Client: What surface does this antibody Fv cover on the ester cyclase from Nonomuraea roseoviolacea?

The target is: MLEMQKDVIRRIVREVFEQGNVEVVDELLAEDFVDHSLQHARFFSTASDREGFKQMALMARNGLSGLKAELDLVVAEGDLVAARVLATGVHDGPLMGVPPTGKPVDLADFHYFRFKNGKVSEHWNQFNALEVMQQLGVVPQP

The starting Fv is: VH: QVQLQQSGAELVKPGASVKISCKASGYSFTGKWMNWVKQRPGKGLEWIGQILPVFDLINYNGKFKGKATLTADKSSSTAYMQFSSLTSEDSAVYFCARIGQLLSNALDYWGQGTTLTVSS VL: DIQMTQTTSSLSASLGDRVSISCRASQDIRKYLNWYQQKPDGTVKLLIHYSSTLQSGVPSRFSGSGFGTDYSLTITNLEQEDIATYFCQQSYNDPLTFGAGTKLEIK

Backbone model:
């Protein structure tokens, strides 16, 4: 059960984010999936359902060439999986409203996934948006 | 409900300055790009620039750099565009519009427009 | 600057018709192509974004397609309320740029 939950997260990272196979979202996420991510509400007006999750993945895929997403740390307990994803790529498409800069991006992206009936039913994520903007050169380094 | 409420029509003389406002409601103002667009009859739509209030980050179309000044007041959720040294070429309808769509960077909500008339 | 071309400046059609409006970019814009409707009273709203994604609250008789440099907006079952000017716009790179518009009239 817990290893199967971790395997679902590994598929999301590789197939949805790295490979851009967003149709896999309909297989792995529940129909009533809800995304609670704070950045989702503050910086984006995408839907908090499966379609919104697909759009997030496409933005990352389109914005960063050579996107590599490594599932670095994974902890599972009950119906909850916590994950750290290390993402790298080159900013050669629109990302967070910023036109391509050609700069490298390197960030840690933190997630919680809740499972129901073998599918992801809820998601939370957090990353450092300020650090990304600094890496892109549009906000000064301290 | 997302709403962008712009200030009223302006009638000004050449050489003057004007400041147009765009009050936002129904969403997180500081985290989304606010854009300004010029529309003259027969000239189509021209993007002036954008501001991201949380970082005070401003991008101008080069055509409007030095002409337009974009600012935002985070406490009142209001974006401003100020023009200086007005000429008859500045007579137009001016829209504020936000970028809120994650993937597309589309202008998903528009203000009602502010008519600026520069008369000699 | 990326130039956006709408070769048809005006279009006349009957109620219930199907029409398509074309838009061409001067370079590959990777589906970062949006469509706007401006009603005669001057109000503007987003219809389609990212080439083919329908904006919330927009009737399904509107659809978009295209990739690379060539894009289109299709309206089926034309209604009186569809009298408007339609603009394409690229959001791939600064400055954001618009097509000149296609004015739709009902016969």
């Amino acid at each position: 059960m817990l290893e199967m939950q971790k395997d679902v997260i590994r598929r999301i990272v590789r197939e949805v984010f790295e490979q851009g196979n967003v149709e896999v979202v309909d297989e792995l996420l529940a129909e009533d999936f809800v995304d609670h991510s704070l950045q989702h509400a503050r910086f984006f007006s995408t839907a908090s359902d499966r379609e919104g999750f697909k759009q997030m993945a496409l933005m990352a895929r389109n914005g960063l060439s050579g996107l590599k997403a490594e599932l670095d740390l994974v902890v599972a307990e009950g119906d909850l999986v916590a994950a750290r994803v290390l993402a790298t790529g080159v900013h050669d498409g629109p990302l967070m409203g910023v036109p391509p800069t050609g700069k490298p991006v390197d960030l840690a992206d933190f997630h919680y996934f809740r499972f129901k009936n073998g599918k992801v039913s809820e998601h939370w994520n957090q990353f450092n948006a300020l650090e990304v903007m600094q890496q892109l050169g549009v906000v000064p380094q301290p | 409900q997302v709403q962008l409420q712009q200030s009223g029509a302006e009638l000004v003389k050449p050489g003057a300055s004007v400041k147009i406002s765009c009050k936002a409601s129904g969403y997180s103002f500081t985290g989304k790009w606010m854009n300004w667009v010029k529309q003259r009859p027969g000239k189509g739509l021209e993007w002036i620039g954008q501001i991201l209030p949380v970082f005070d980050l401003i991008n101008y179309n080069g055509k409007f750099k030095g002409k337009a000044t974009l600012t935002a007041d985070k406490s009142s959720s209001t974006a401003y565009m100020q023009f200086s040294s007005l000429t008859s070429e500045d007579s137009a309808v001016y829209f504020c519009a936000r970028i809120g769509q994650l993937l597309s960077n589309a202008l998903d909500y528009w203000g009602q427009g502010t008519t600026l008339t520069v008369s000699s | 600057d990326i130039q956006m071309t709408q070769t048809t400046s005006s279009l006349s059609a009957s109620l219930g018709d199907r029409v398509s409006i074309s838009c061409r970019a001067s370079q590959d814009i990777r589906k970062y192509l949006n469509w706007y409707q401006q009603k005669p009273d001057g109000t503007v709203k987003l219809l389609i974004h990212y080439s083919s994604t329908l904006q919330s609250g927009v009737p399904s008789r509107f659809s978009g397609s295209g990739f690379g440099t060539d894009y289109s907006l299709t309206i089926t079952n034309l209604e009186q309320e569809d009298i408007a000017t339609y603009f394409c716009q690229q959001s791939y790179n600064d400055p954001l740029t618009f097509g000149a518009g296609t004015k739709l009239e009902i016969k």

Consultant: It covers helices bearing Phe43, Phe44, Met59 and Met133, and loops including the stretch from Asp92 to Pro100. Binder residues carry H: or L: for the heavy or light chain, target residues have no prefix, and numbering is sequential along each chain. All structures and changes in binding here are predictions, not measurements. Each round mutates the template, the best design so far.

Client: Round 1 combines H:S28F, H:R98E and L:R30W. What happens?

Consultant: H:Ser28 rests against Arg42, H:Arg98 hydrogen-bonds to Ser45, and L:Arg30 to the backbone of Asn62 and Asp92. Predicted binding is far weaker. The new residues cannot be placed reliably. Losing the arginines' hydrogen bonds is a plausible cause, but this round cannot apportion blame.

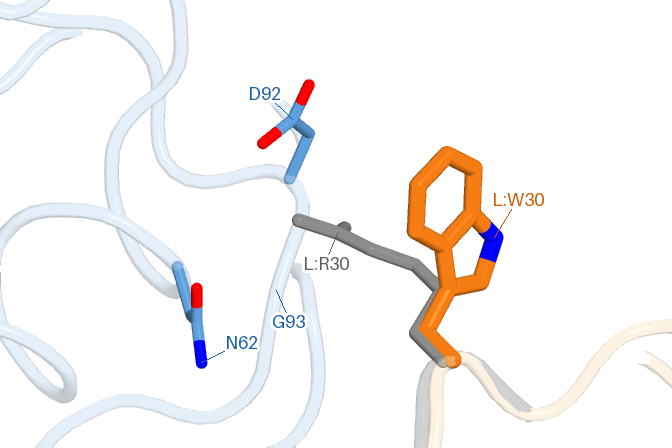
L:R30W overlaid on the template's pose near Asn62, Asp92 and Gly93, with the old side chain gray, the new one orange and target residues blue. The close-ups each come from a single predicted structure, whose polar contacts are dashed; the discussion ignores those that don't recur across predictions.

Client: What about L:R30Y alone?

Consultant: It replaces the arginine bonded to the Asn62 and Asp92 backbone, and is far inferior by the score. No dependable pose emerges. Arginine's flexible reach and multiple hydrogen-bond donors probably suit backbone carbonyls better than a rigid ring does.

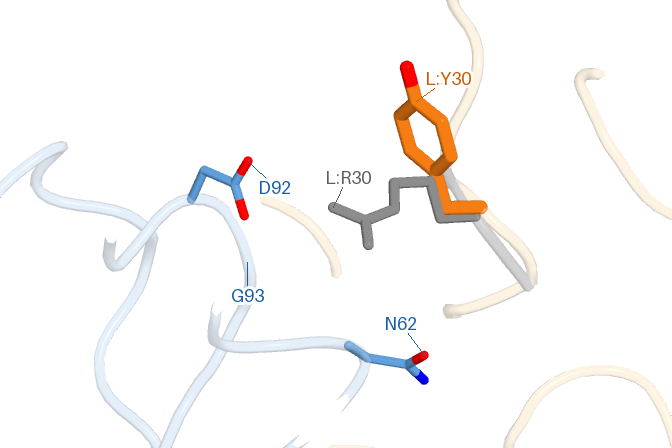
L:R30Y overlaid on the template's pose beside Asn62, Asp92 and Gly93.

Client: How does H:L102K fare?

Consultant: H:Leu102 nestles among Phe44, Thr46, Met56 and Met59. With lysine, predicted binding is greatly reduced. Its placement is uncertain, but burying a charge in this largely nonpolar patch is likely costly.

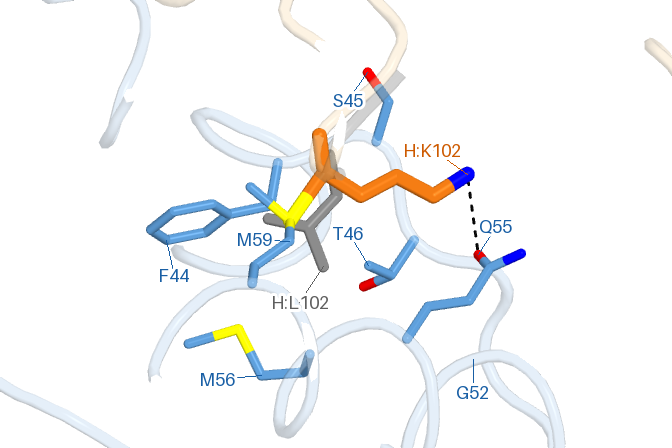
H:L102K with Phe44, Thr46, Met56 and Met59.

Client: Round 4 brings H:W33S, H:L52I and H:D108Q.

Consultant: H:Trp33 hydrogen-bonds to the Met96 backbone and lies against Gly97, while H:Leu52 grazes Met133 and H:Asp108 grazes Ser45. Predicted binding is weaker. H:Ser33 and H:Gln108 make no lasting contact, and H:Ile52 only brushes Met96. H:Gln50 gains a bond to the Gly97 backbone and L:Arg30 a salt bridge with Asp92, but losing the tryptophan may outweigh these.

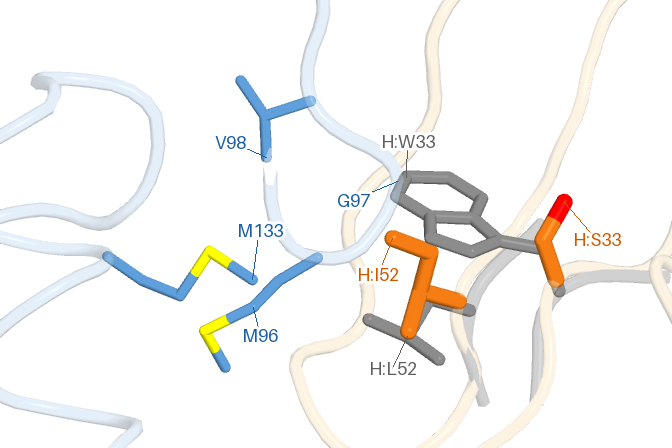
H:W33S and H:L52I near Met96, Gly97 and Met133.

Client: And H:S28R with H:D108Q and L:Y32F?

Consultant: H:Ser28 meets Arg42, H:Asp108 skims Ser45, and L:Tyr32 leans on Pro94. This combination is far inferior by the score. H:Arg28 puts a positive charge near Arg42, H:Gln108 loses touch, and L:Phe32 contacts Asn62 and Pro94. Charge repulsion is a reasonable suspect, though no mutation is isolated.

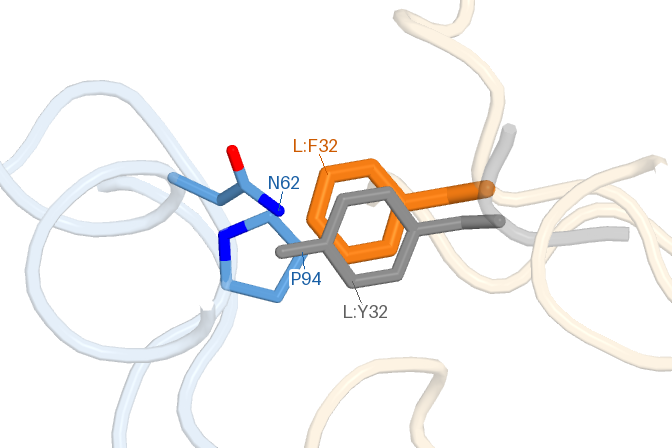
L:Y32F beside Asn62 and Pro94.

Client: What does L:R30F do in round 6?

Consultant: The template still has arginine bonding to the backbone of Asn62 and Asp92. Predicted binding is much weaker with phenylalanine, and the pose is unreliable. As with tyrosine, a ring apparently cannot replace those polar interactions.

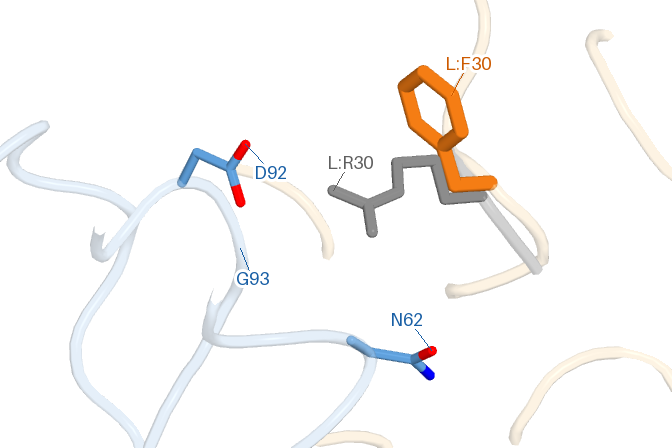
L:R30F overlaid on the template's pose near Asn62, Asp92 and Gly93.

Client: What about H:N105A?

Consultant: H:Asn105 only brushes Pro94 and Gly97. Predicted binding is essentially unchanged, so the template stays. Alanine makes no stable contact. Elsewhere, H:Leu103 reaches Gln55 and L:Tyr32 hydrogen-bonds to Asn62, while H:Lys32 leaves Ser45. The asparagine seems to contribute little.

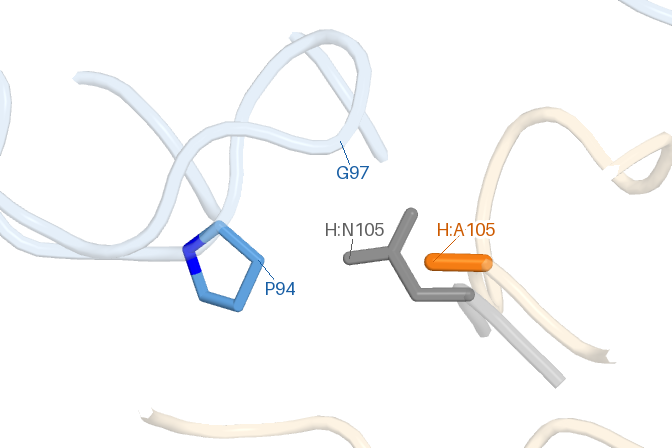
H:N105A near Pro94 and Gly97.

Client: And L:T53H?

Consultant: L:Thr53 has no persistent target contact. Predicted binding is about the same, and the mutation is not kept. Histidine grazes Gln55, H:Asn105 gains a bond to the Gly97 backbone, and H:Lys32 loses its Ser45 contact. This position is probably too peripheral to matter much.

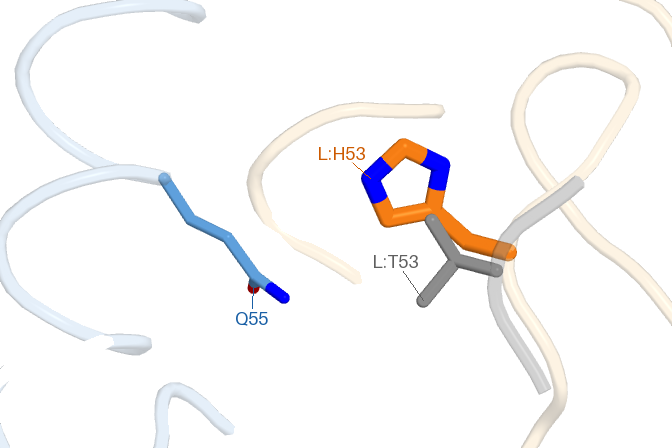
L:T53H beside Gln55.

Client: Round 9 is L:Y92N. How does it compare?

Consultant: L:Tyr92 lies against Pro94. Predicted binding is sharply reduced. Asparagine merely skims Pro100, although H:Leu57 gains Met133 and Pro140, and H:Asn105 bonds to the Gly97 backbone. Aromatic rings stack well on proline, so losing that pairing is the likely cost.

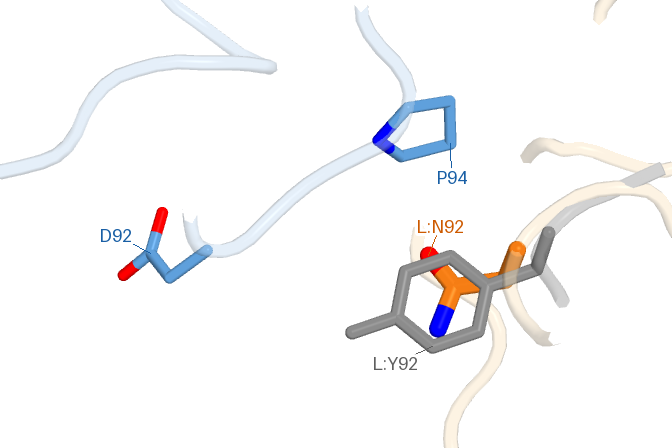
L:Y92N with Asp92 and Pro94.

Client: What comes of H:S28W?

Consultant: The small H:Ser28 touches Arg42. Predicted binding is stronger, and this design becomes the template. Tryptophan spans Arg42 and Phe43, its broad ring probably suiting both the flat guanidinium group and the aromatic neighbor. H:Gln101 gains a hydrogen bond to Gln55 and H:Leu102 a backbone-to-backbone bond with Phe44, while H:Lys32 loses its Ala41 bond and Ser45 contact.

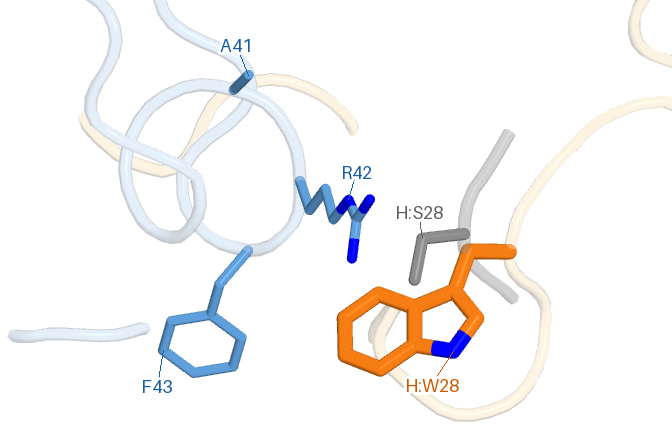
H:S28W near Ala41, Arg42 and Phe43.

Client: On that template, what does H:L102S do?

Consultant: H:Leu102 now contacts Phe43, Phe44, Met59 and Met96, besides making that backbone bond. The variant is inferior by the score. Serine retains only contact with Phe44, and is presumably too small and polar to fill this hydrophobic site.

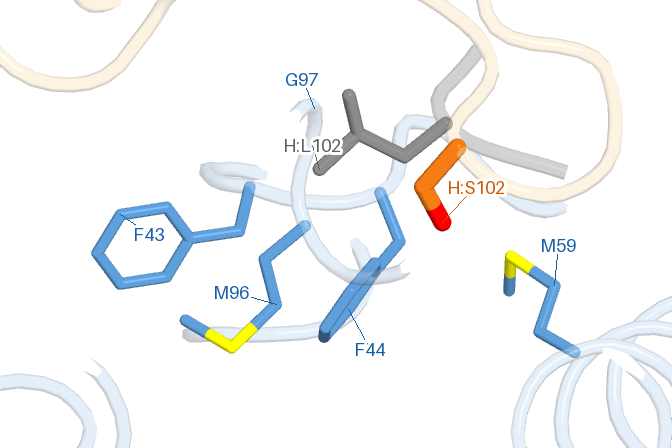
H:L102S with Phe43, Phe44, Met59 and Met96.

Client: Round 12 applies L:Y92N with H:Trp28 present.

Consultant: Here L:Tyr92 rests on Pro94 and also hydrogen-bonds to the Asp92 backbone. Predicted binding is again far weaker. No trustworthy pose results, but the repeat supports a need for the ring.

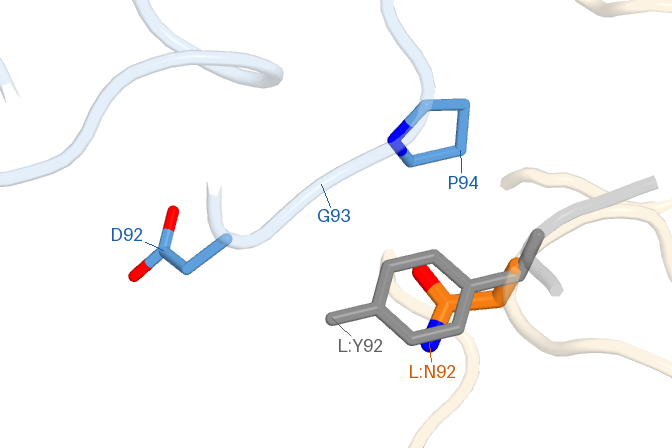
L:Y92N near Asp92, Gly93 and Pro94.

Client: How about H:L57N, H:L102I and H:L103V together?

Consultant: H:Leu57 touches Val138, H:Leu102 fills its site around Phe44, and H:Leu103 lies along Gln55, Leu58 and Met59. Predicted binding is greatly reduced. H:Asn57 keeps Val138 and bonds to its backbone. However, H:Ile102 contacts just Phe44 and Gln55, without the backbone bond, and H:Val103 only grazes Gln55, Leu58 and Asn62. H:Gln101 also loses its Gln55 bond. Side chains that branch nearer the backbone may fit worse than leucine here, though the effects cannot be separated.

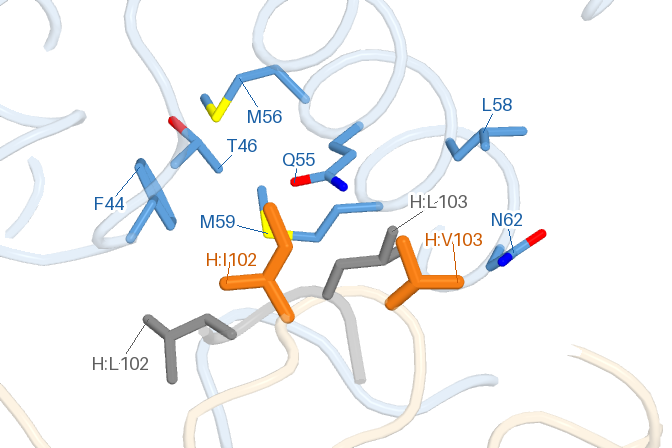
H:L102I and H:L103V with Phe44, Gln55, Leu58 and Met59.

Client: What happens with H:W33Y?

Consultant: H:Trp33 bonds to the Met96 backbone and covers Gly97. Predicted binding is improved, so tyrosine joins the template. It preserves both interactions, while H:Leu102 loses Met59 and L:Asn93 loses Pro100. The contacts do not explain the gain.

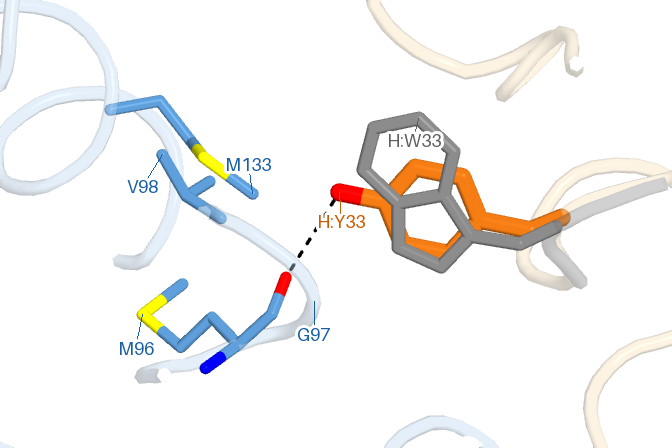
H:W33Y beside Met96, Gly97 and Val98.

Client: And H:Y33M?

Consultant: H:Tyr33 holds the Met96 backbone bond and the Gly97 contact. Methionine is far inferior by the score and cannot be positioned with confidence. Together with the serine variant, this suggests the site favors a ring carrying a hydrogen-bond donor.

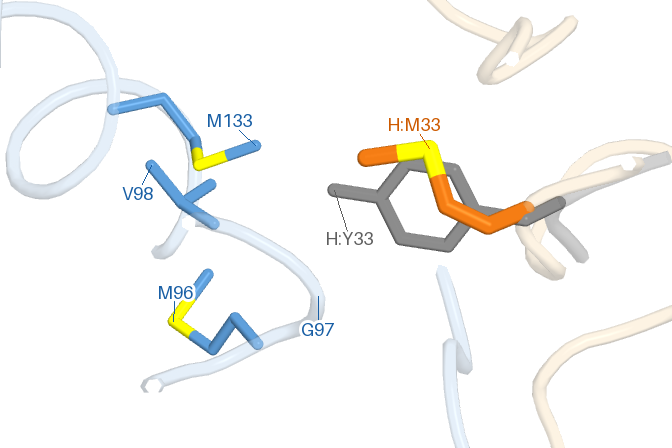
H:Y33M beside Met96, Gly97 and Val98.

Client: Round 16 combines H:G31Y, H:L57I and L:Y92F.

Consultant: H:Gly31 brushes Phe43, H:Leu57 touches Val138, and L:Tyr92 sits on Pro94. The combination is superior by the score and becomes the template. H:Tyr31 meets Arg42, H:Ile57 reaches Met133, Val138 and Val139, and L:Phe92 spans Pro94 and Pro100. L:Arg30 regains its Asp92 backbone bond, while H:Trp28 loses Phe43 and H:Phe55 loses Val139. Broader packing may explain the gain, but no single mutation can take the credit.

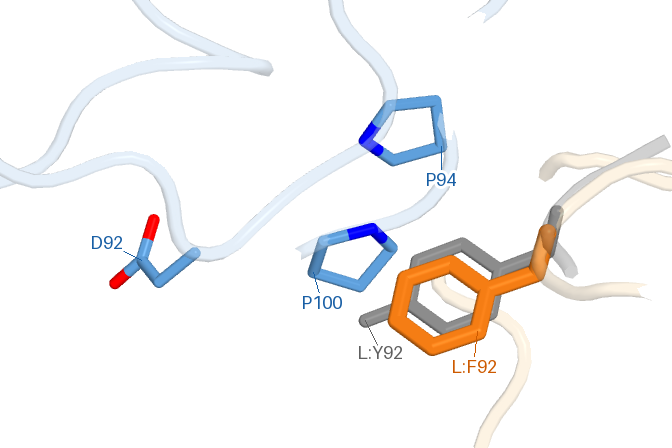
L:Y92F with Asp92, Pro94 and Pro100.

Client: Which design is best overall?

Consultant: That one, carrying H:S28W, H:G31Y, H:W33Y, H:L57I and L:Y92F. Its predicted binding is far stronger than the starting design's, and its interface is modelled with confidence.

Its sequence is: VH: QVQLQQSGAELVKPGASVKISCKASGYWFTYKYMNWVKQRPGKGLEWIGQILPVFDIINYNGKFKGKATLTADKSSSTAYMQFSSLTSEDSAVYFCARIGQLLSNALDYWGQGTTLTVSS VL: DIQMTQTTSSLSASLGDRVSISCRASQDIRKYLNWYQQKPDGTVKLLIHYSSTLQSGVPSRFSGSGFGTDYSLTITNLEQEDIATYFCQQSFNDPLTFGAGTKLEIK

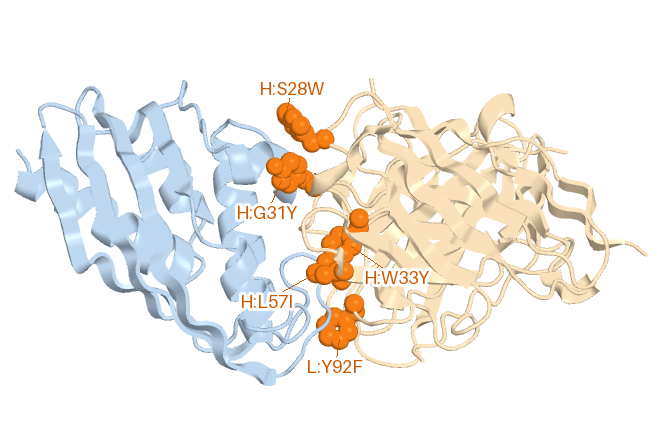
The whole final complex, with the target pale blue, the binder pale orange and side chains that differ from the start as orange spheres.

Client: So what does this target want from a binder?

Consultant: The predictions favor leucine at H:102 against Phe43, Phe44 and Met96, and arginine at L:30 for the backbone of Asn62 and Asp92. They also favor well-placed rings: tryptophan at H:28 against Arg42, tyrosine over tryptophan at H:33 for the Met96 backbone, and phenylalanine or tyrosine at L:92 on Pro94. Support for H:Tyr31 beside Arg42, H:Ile57 near Val138 and H:Leu103 along Leu58 and Met59 comes only from combined mutations.

They argue against lysine or serine at H:102, aromatics at L:30, and giving up the rings at H:33 or L:92. More tentatively, they disfavor a positive charge at H:28 beside Arg42, and trading the leucines at H:102 and H:103 for isoleucine and valine.